# Fitting a nanobody to a plant copper chaperone

The binder covers a helical face of its target, where charged side chains surround a small hydrophobic patch, and extends onto the neighbouring loops. The target is the cytochrome c oxidase copper chaperone of flowering plants (Mesangiospermae), and the binder is a nanobody. All structures and binding effects here are model predictions, so experiments might show something different.

Target sequence: MGNAASVTSDAPDSAEEAGQAPAADTKPKKKICCACPDTKKLRDECIVQHGEDACGKWIEAHRQCLRAEGFKV

Starting nanobody: EVQLVESGGGLVQPGGSLTLSCAASGFTVSYNLMAWYRQAPGKKRELVAGITDGGSTSYMDSVKGRFTISRDNAKNSVYLQMNSLRAEDTAVYYCAALVDYEDGLEFYWGQGTLVTVSS

A model of the two together, with the target as the first chain:
């Protein structure tokens, strides 16, 4: 009494990985004055109320957002 | 090139009023934090008033209710209306801009305009 081997099935249906976009040296789409408006608002409101020396946290947060947008700050 | 040119200072009696003006070139005032500072003889420079690109304003406590910062975007200019002036307001007043560049945040200053409040 033998078992037949299971059928082989070669479905050529494979989910292709989405091709990665080539890494491009992309300039930011906005001018630096106008990028990252939320962090800019928080930084500038702190500075106008307390002076820049008290606002290092917000200055750094805005700098990090600008870096994510492609600025080399 | 960034330039800030102040005007409007002068001699005024206590209780009087002056309007300071700051004409800017080389950048757009409406995109940047603009401020007025002052420095009296023998004292550190102090922040008097500021206006953000969103139009939020702030004032030092001793000038609240007497001074008003404003801007005119069409003229690329910032103003300080000073009312109910007192001898303690005597100082050189400076217009300042805080401008983002790709290599950092920079402070720019005008030449200053003298306000003297004397009885």
């Amino acid at each position: 009494m033998g078992n037949a081997a299971s059928v082989t099935s070669d479905a050529p249906d494979s989910a292709e990985e989405a091709g990665q976009a080539p890494a491009a040296d992309t300039k930011p789409k906005k001018k630096i004055c106008c990028a990252c408006p939320d962090t800019k608002k928080l930084r500038d409101e702190c500075i106008v109320q307390h002076g820049e020396d008290a606002c290092g946290k917000w200055i750094e947060a805005h700098r990090q957002c600008l870096r994510a947008e492609g600025f080399k700050v | 090139e960034v330039q800030l040119v102040e005007s409007g200072g002068g001699l005024v009696q206590p209780g009087g009023s002056l309007t300071l003006s700051c004409a800017a070139s080389g950048f757009t005032v409406s995109y940047n934090l603009m401020a007025w500072y002052r420095q009296a003889p023998g004292k550190k420079r102090e922040l008097v008033a500021g206006i953000t690109d969103g139009g939020s304003t702030s004032y030092m406590d001793s000038v609240k209710g007497r001074f008003t910062i404003s801007r005119d975007n069409a003229k690329n200019s910032v103003y300080l209306q000073m009312n109910s002036l007192r001898a303690e307001d005597t100082a050189v007043y400076y217009c300042a801009a805080l401008v983002d560049y790709e290599d950092g945040l920079e402070f720019y200053w005008g030449q200053g305009t003298l306000v003297t409040v004397s009885s």

Numbering runs sequentially along each chain and follows no antibody scheme. Target residues are always labelled as such; all others belong to the binder.

At the start, L33, L47, S58 and L98 gather around the hydrophobic patch, target I47 and V48. T52 and S56 meet the acidic stretch at target D44 and E45, while D53 and D100 form salt bridges with target K40 and R43, respectively.

## The binding loops around the central helix

Problem: Is complex formation favoured or disfavoured by E102→D in CDR3?

Solution: Neither; predicted formation is unaffected. Both acids only graze target I32 and the tail at target F71 to V73, so shortening the side chain probably matters little in this pose. Elsewhere, S56 loses its hydrogen bond to target E45. The starting design remains the running best.

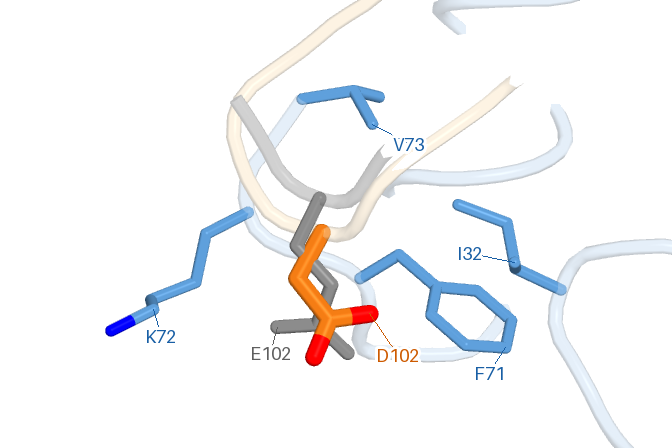
E102→D beside target I32, F71, K72 and V73, with the old side chain gray, the new one orange and target residues blue. Only one of the repeated predictions is pictured each time, with dashes for its possible hydrogen bonds; the description keeps to bonds found in a majority of the models.

Problem: Compared with the running best, does the G50→M mutant in CDR2 bind better?

Solution: No, predicted binding is on a par. Glycine hardly reaches target V48, whereas methionine rests against target E45. The binder shifts, and new contacts from Y37, L47 and L98 may simply offset packing lost by L33 and T52.

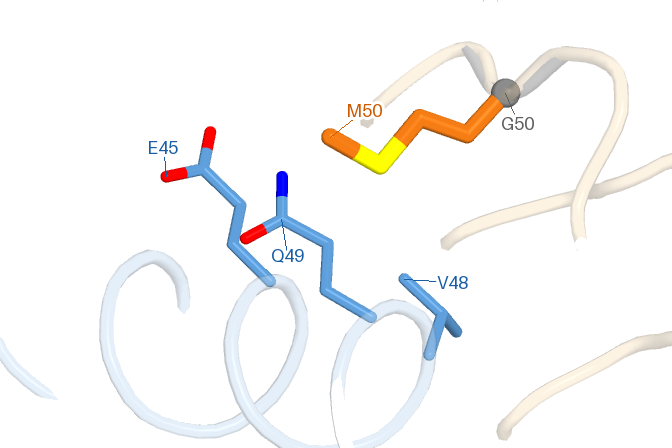
G50→M near target E45, V48 and Q49, with the old binder overlaid on the new pose.

Problem: Does Y31→E in CDR1 raise binding?

Solution: It doesn't; computed binding is flat. The ring's packing against target C33 and C34 goes, but the backbone hydrogen bond to target K40 survives. New hydrogen bonds from G26 and S58 may compensate.

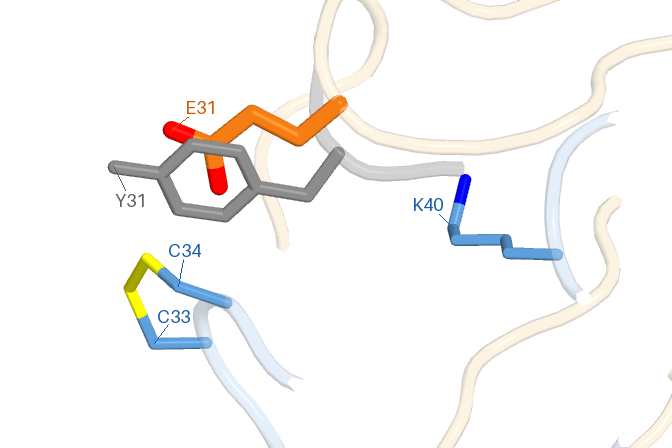
Y31→E beside target C33, C34 and K40.

Problem: Is complex formation favoured or disfavoured by Y31→I together with S58→G in CDR2?

Solution: Neither; modelled formation is about the same. Position 31 gives up both target cysteines and its bond to target K40, and position 58 stops packing against target V48 and Q49. The shifted pose adds hydrogen bonds from G26 to target K31 and from Y37 to target E52, perhaps balancing the losses.

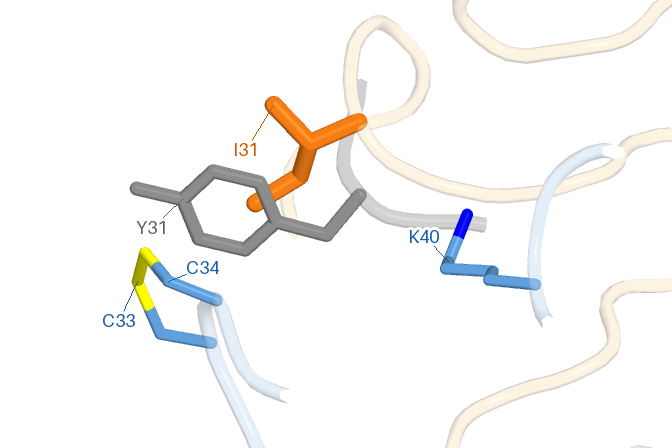
Y31→I beside target C33, C34 and K40.

Problem: Does D53→Q in CDR2 improve on the running best?

Solution: No, predicted binding is comparable. Aspartate pairs with target K40 but also sits near the like charge of target D44. Neutral glutamine removes both the attraction and the repulsion, which plausibly cancel.

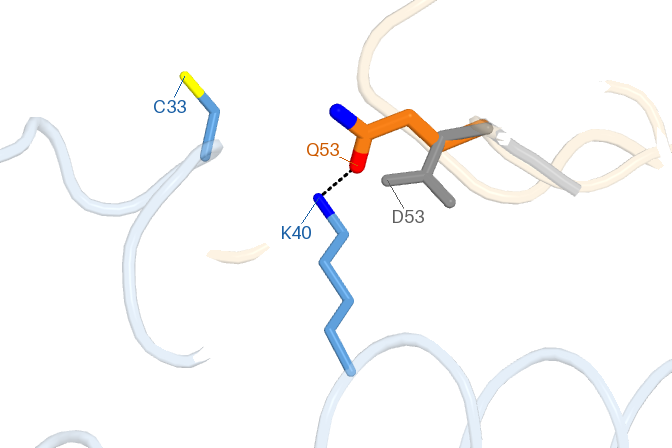
D53→Q near target C33 and K40.

Problem: Does E102→M raise binding?

Solution: It doesn't; expected binding is level. Methionine lies against target F71, which glutamate only brushed. That hydrophobic pairing is reasonable, but the pose shifts, S56 loses its bond to target E45, and S58 slips off target Q49.

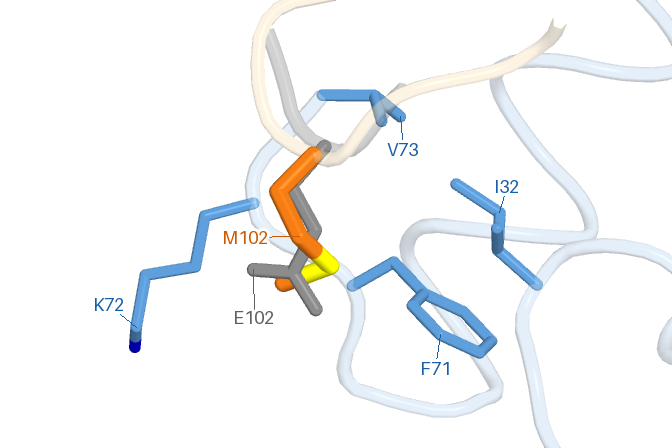
E102→M beside target I32, F71, K72 and V73.

Problem: Is complex formation favoured or disfavoured by Y31→N with I51→A in CDR2?

Solution: Neither; the prediction hardly moves. Asparagine loses tyrosine's contacts with target C33, C34 and K40, while position 51 stays marginal to target V48. As the binder shifts, G26 and F27 engage target K31, but L98 and L105 lose their packing on the helix.

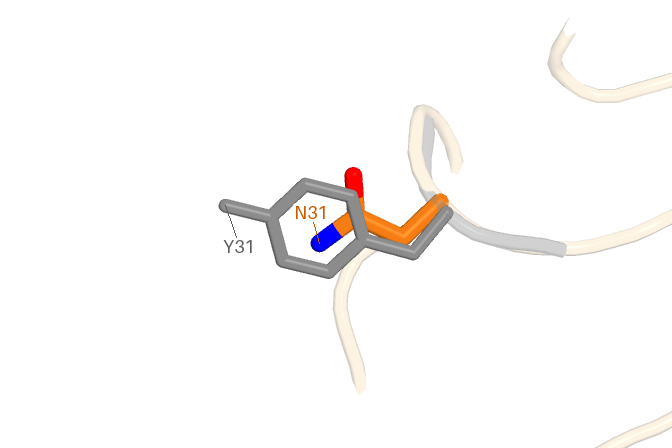
Y31→N with the old binder overlaid on the new pose and no target residue near enough to draw.

Problem: Does the G50→L mutant bind better than the running best?

Solution: No, modelled binding is on a par. Leucine only skims target E45 and V48, adding little to glycine's faint contact. As with methionine, the pose moves, Y37 bonds to the backbone of target V48, and L33 leaves target I47. Bulk here seems to rearrange contacts without net benefit.

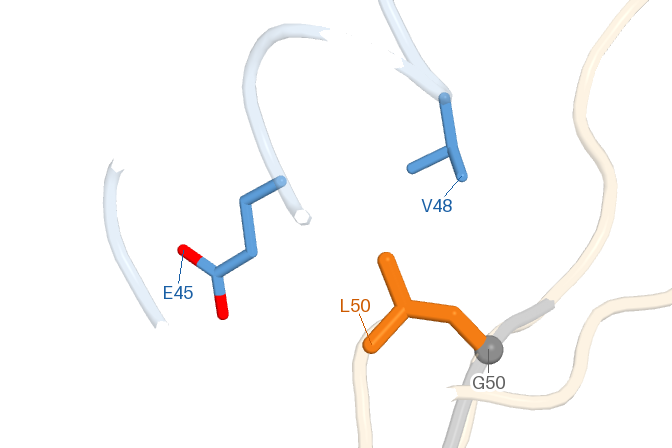
G50→L near target E45 and V48, with the old binder overlaid on the new pose.

Problem: Does S58→G alone raise binding?

Solution: It does, in the prediction, and this mutant becomes the running best. Serine packed against target V48 and Q49, which glycine scarcely touches. Removing the side chain may let the binder settle differently: L47, T52 and L98 gain packing on target G51, V48 and R43, respectively, although Y31 and S56 lose hydrogen bonds. The same edit brought no gain alongside Y31→I, so its context matters.

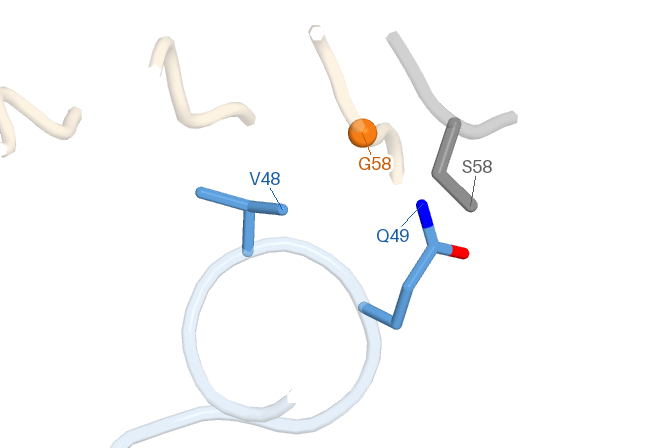
S58→G beside target V48 and Q49.

## The target's loops and acidic side chains

Problem: Is complex formation favoured or disfavoured by D103→Q with G104→Y in CDR3?

Solution: Neither; computed formation is unaffected. Both positions stay at the fringe of the target's tail, where even tyrosine finds little to hold. Y31 regains its bond to target K40, while D100 loses a backbone bond to target I32.

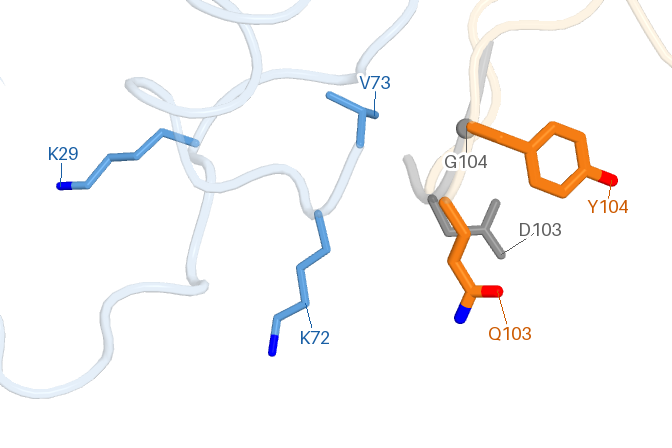
D103→Q and G104→Y near target K29, K72 and V73.

Problem: Does Y101→L in CDR3 improve on the running best?

Solution: No, predicted binding is similar. Tyrosine lies along target K29, K30 and K31, whereas leucine merely grazes target I32 and V73. D100 and E102 each lose a backbone bond, and Y31 recovers one. The contacts do not explain why these losses cost so little.

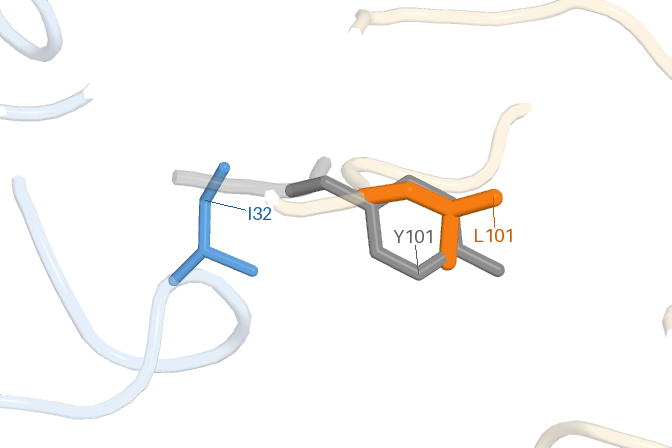
Y101→L near target I32, with the old binder overlaid on the new pose.

Problem: Does S56→T in CDR2, combined with E102→D, raise binding?

Solution: It does, as modelled, and both edits join the running best. Serine had little contact with target E45; threonine hydrogen-bonds to it and packs against it, as suits a hydroxyl with an adjacent methyl group. In the shifted pose, position 102 trades its packing and its backbone bonds to target K30 and K72 for a backbone bond to target V73. E102→D was neutral alone, but in a different background, so neither edit can take sole credit.

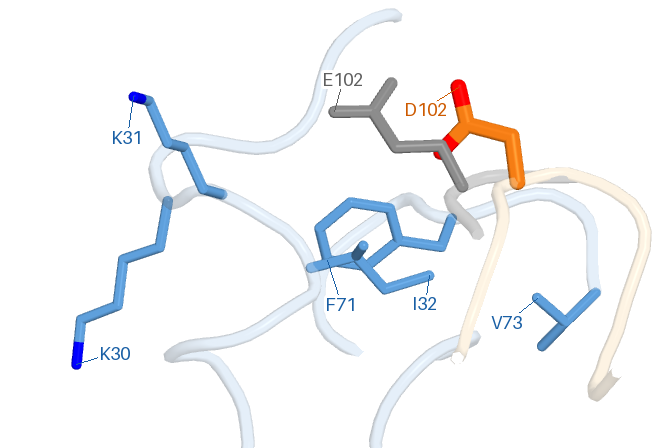
E102→D among target K30, K31, I32, F71 and V73.

Problem: Is complex formation favoured or disfavoured by F107→Y in CDR3?

Solution: Disfavoured, by prediction, so F107 stays. Both rings rest on target E52, and the added hydroxyl hydrogen-bonds to it as the pose shifts. The contacts leave the decline unexplained; an extra hydrogen bond does not guarantee a gain.

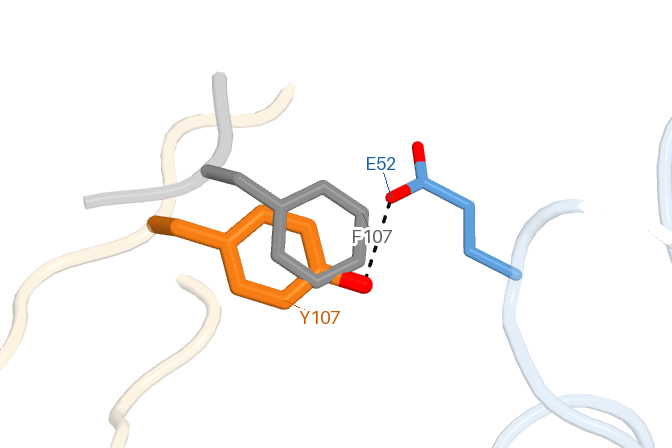
F107→Y beside target E52.

Problem: Does the mutant with Y31→E and T56→S bind better than the running best?

Solution: No, predicted binding declines, and neither edit is kept. Position 31 loses its backbone bond to target K40, and position 56 loses its bond and packing with target E45. Y31→E was tolerated earlier, which casts suspicion on T56→S without isolating it.

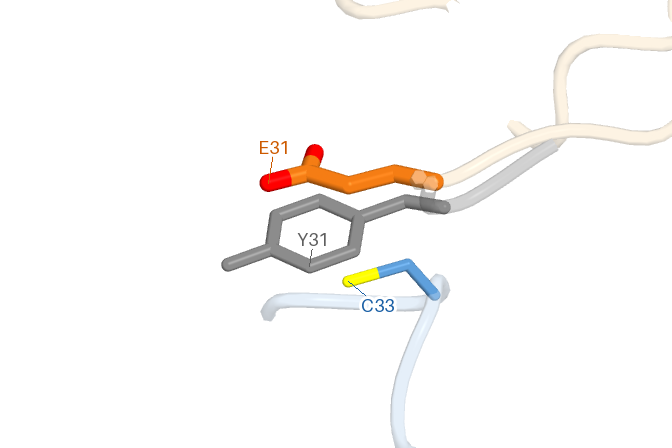
Y31→E near target C33.

## The helical face and its rim

Problem: Does L105→Y in CDR3 raise binding?

Solution: It does, by a large predicted margin, and this mutant becomes the running best. Leucine leaned on target R43. Tyrosine instead packs against target E52 and I59 and hydrogen-bonds to that glutamate, so a ring with a polar tip appears to suit this mixed surface. L98 takes over the packing on target R43, and G26 and F27 engage target K31.

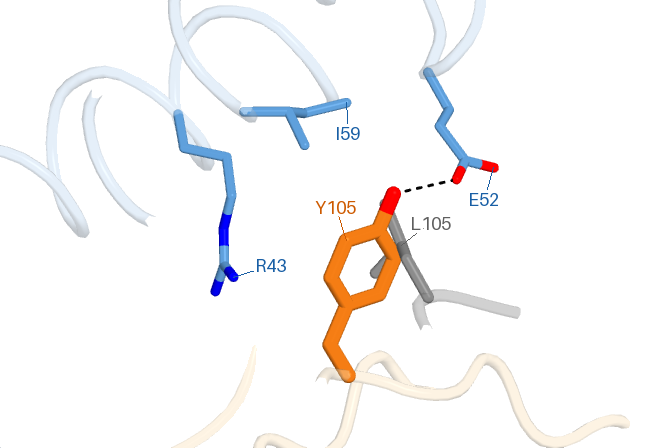
L105→Y among target R43, E52 and I59.

Problem: Is complex formation favoured or disfavoured by I51→W with T57→S in CDR2?

Solution: Disfavoured, as computed, so both edits are dropped. Tryptophan, like isoleucine, hardly meets target V48. Position 57 gains a backbone bond to target Q49, but F27 leaves target K31 and D102 loses a backbone bond to target K72. The bulky ring might disturb the nanobody's own packing, though the two edits cannot be separated.

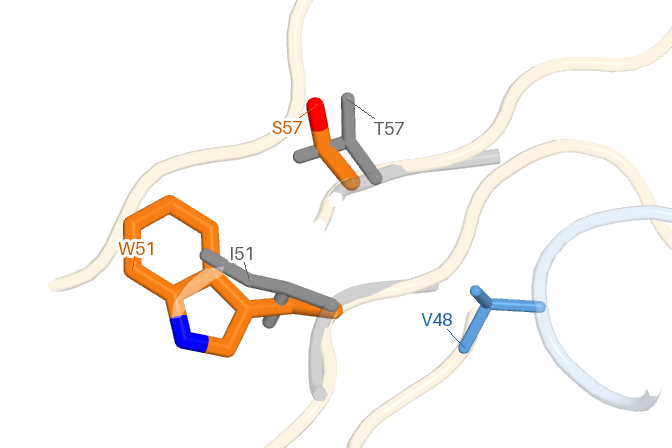
T57→S and I51→W near target V48.

Problem: Does G104→Q improve on the running best?

Solution: No, predicted binding falls sharply, and glycine stays. Either residue only brushes target V73, yet G26, F27 and V99 all lose hold of target K31. An indirect effect on loop shape is possible. Tyrosine was tolerated here alongside D103→Q, before Y105 arrived, so any need for glycine may depend on context.

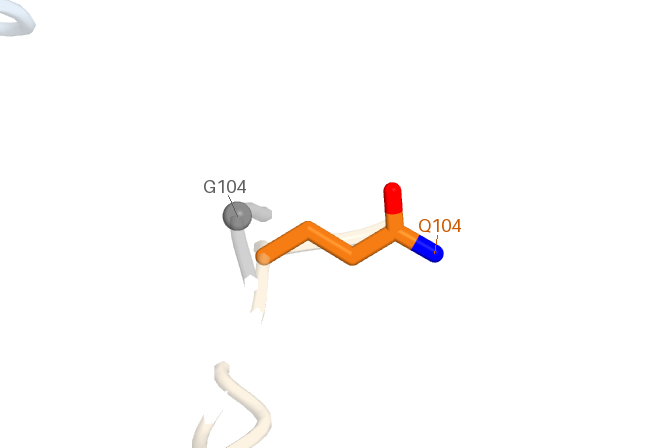
G104→Q with the old binder overlaid on the new pose and no target residue near enough to draw.

Problem: Does G58→F raise binding?

Solution: It doesn't; it greatly lowers modelled binding and is dropped. The ring packs against target V48, which glycine scarcely reached, but the binder moves. Y37 and L47 gain contacts, while L33 leaves target I47 and CDR1 releases target K31. With glycine also outperforming serine, this position seems to need room more than packing.

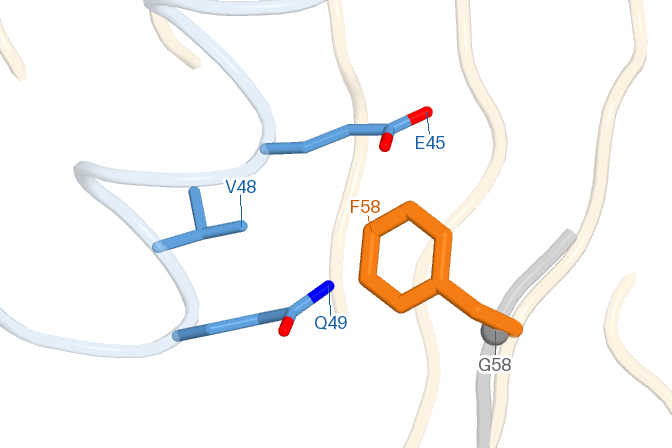
G58→F near target E45, V48 and Q49, with the old binder overlaid on the new pose.

Problem: Is complex formation favoured or disfavoured by Y105→M?

Solution: Disfavoured, in the prediction, so tyrosine stays. Methionine keeps contact with target I59 and reaches target R43, but loses the bond and packing with target E52. Leucine lacked these too, suggesting that the glutamate underlies tyrosine's advantage.

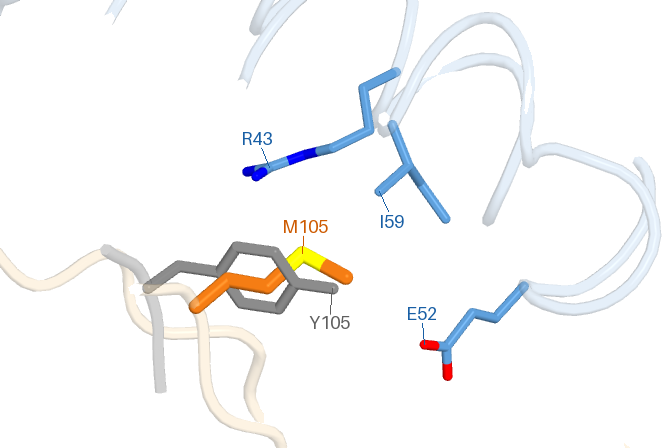
Y105→M among target R43, E52 and I59.

## The whole interface

The overall best design carries S56→T, S58→G, E102→D and L105→Y, and it is predicted to bind far better than the start.

Final nanobody: EVQLVESGGGLVQPGGSLTLSCAASGFTVSYNLMAWYRQAPGKKRELVAGITDGGTTGYMDSVKGRFTISRDNAKNSVYLQMNSLRAEDTAVYYCAALVDYDDGYEFYWGQGTLVTVSS

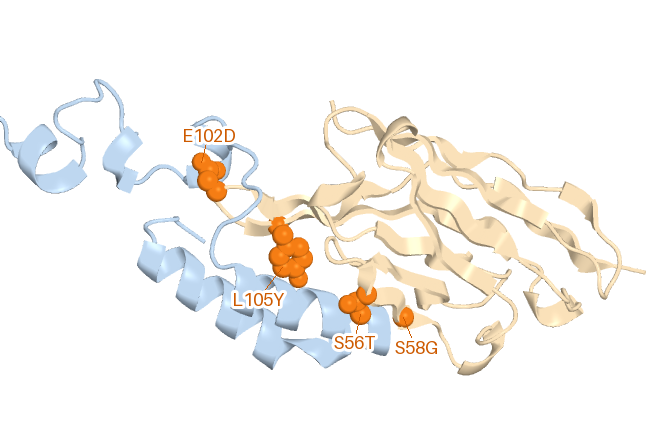
The final complex, with the target pale blue, the binder pale orange and side chains that differ from the start as orange spheres.

On the helical face, the predictions favour tyrosine at 105, spanning target E52 and I59, and glycine at 58, leaving room beside target V48. They also favour T56 and D102 as a pair of edits. In the final model, threonine holds target E45, while D102 makes backbone bonds with target K30 and K72.

Around these positions, hydrophobic L33 and L47 cover target V48, and acidic D53, D100 and E106 pair with target K40, R43 and K29, respectively. G26, F27 and V99 hold target K31, and both of the steepest predicted declines come with lost contacts there.

The predictions argue against a bulky ring at 58, glutamine at 104, methionine in place of Y105, tyrosine at 107, and the combinations I51→W with T57→S and Y31→E with T56→S. The single edits tried at 31, 50, 53 and 101 make little difference. Overall, the models favour side chains that match this target's mixed polar and hydrophobic surface while preserving the contacts made by the other loops.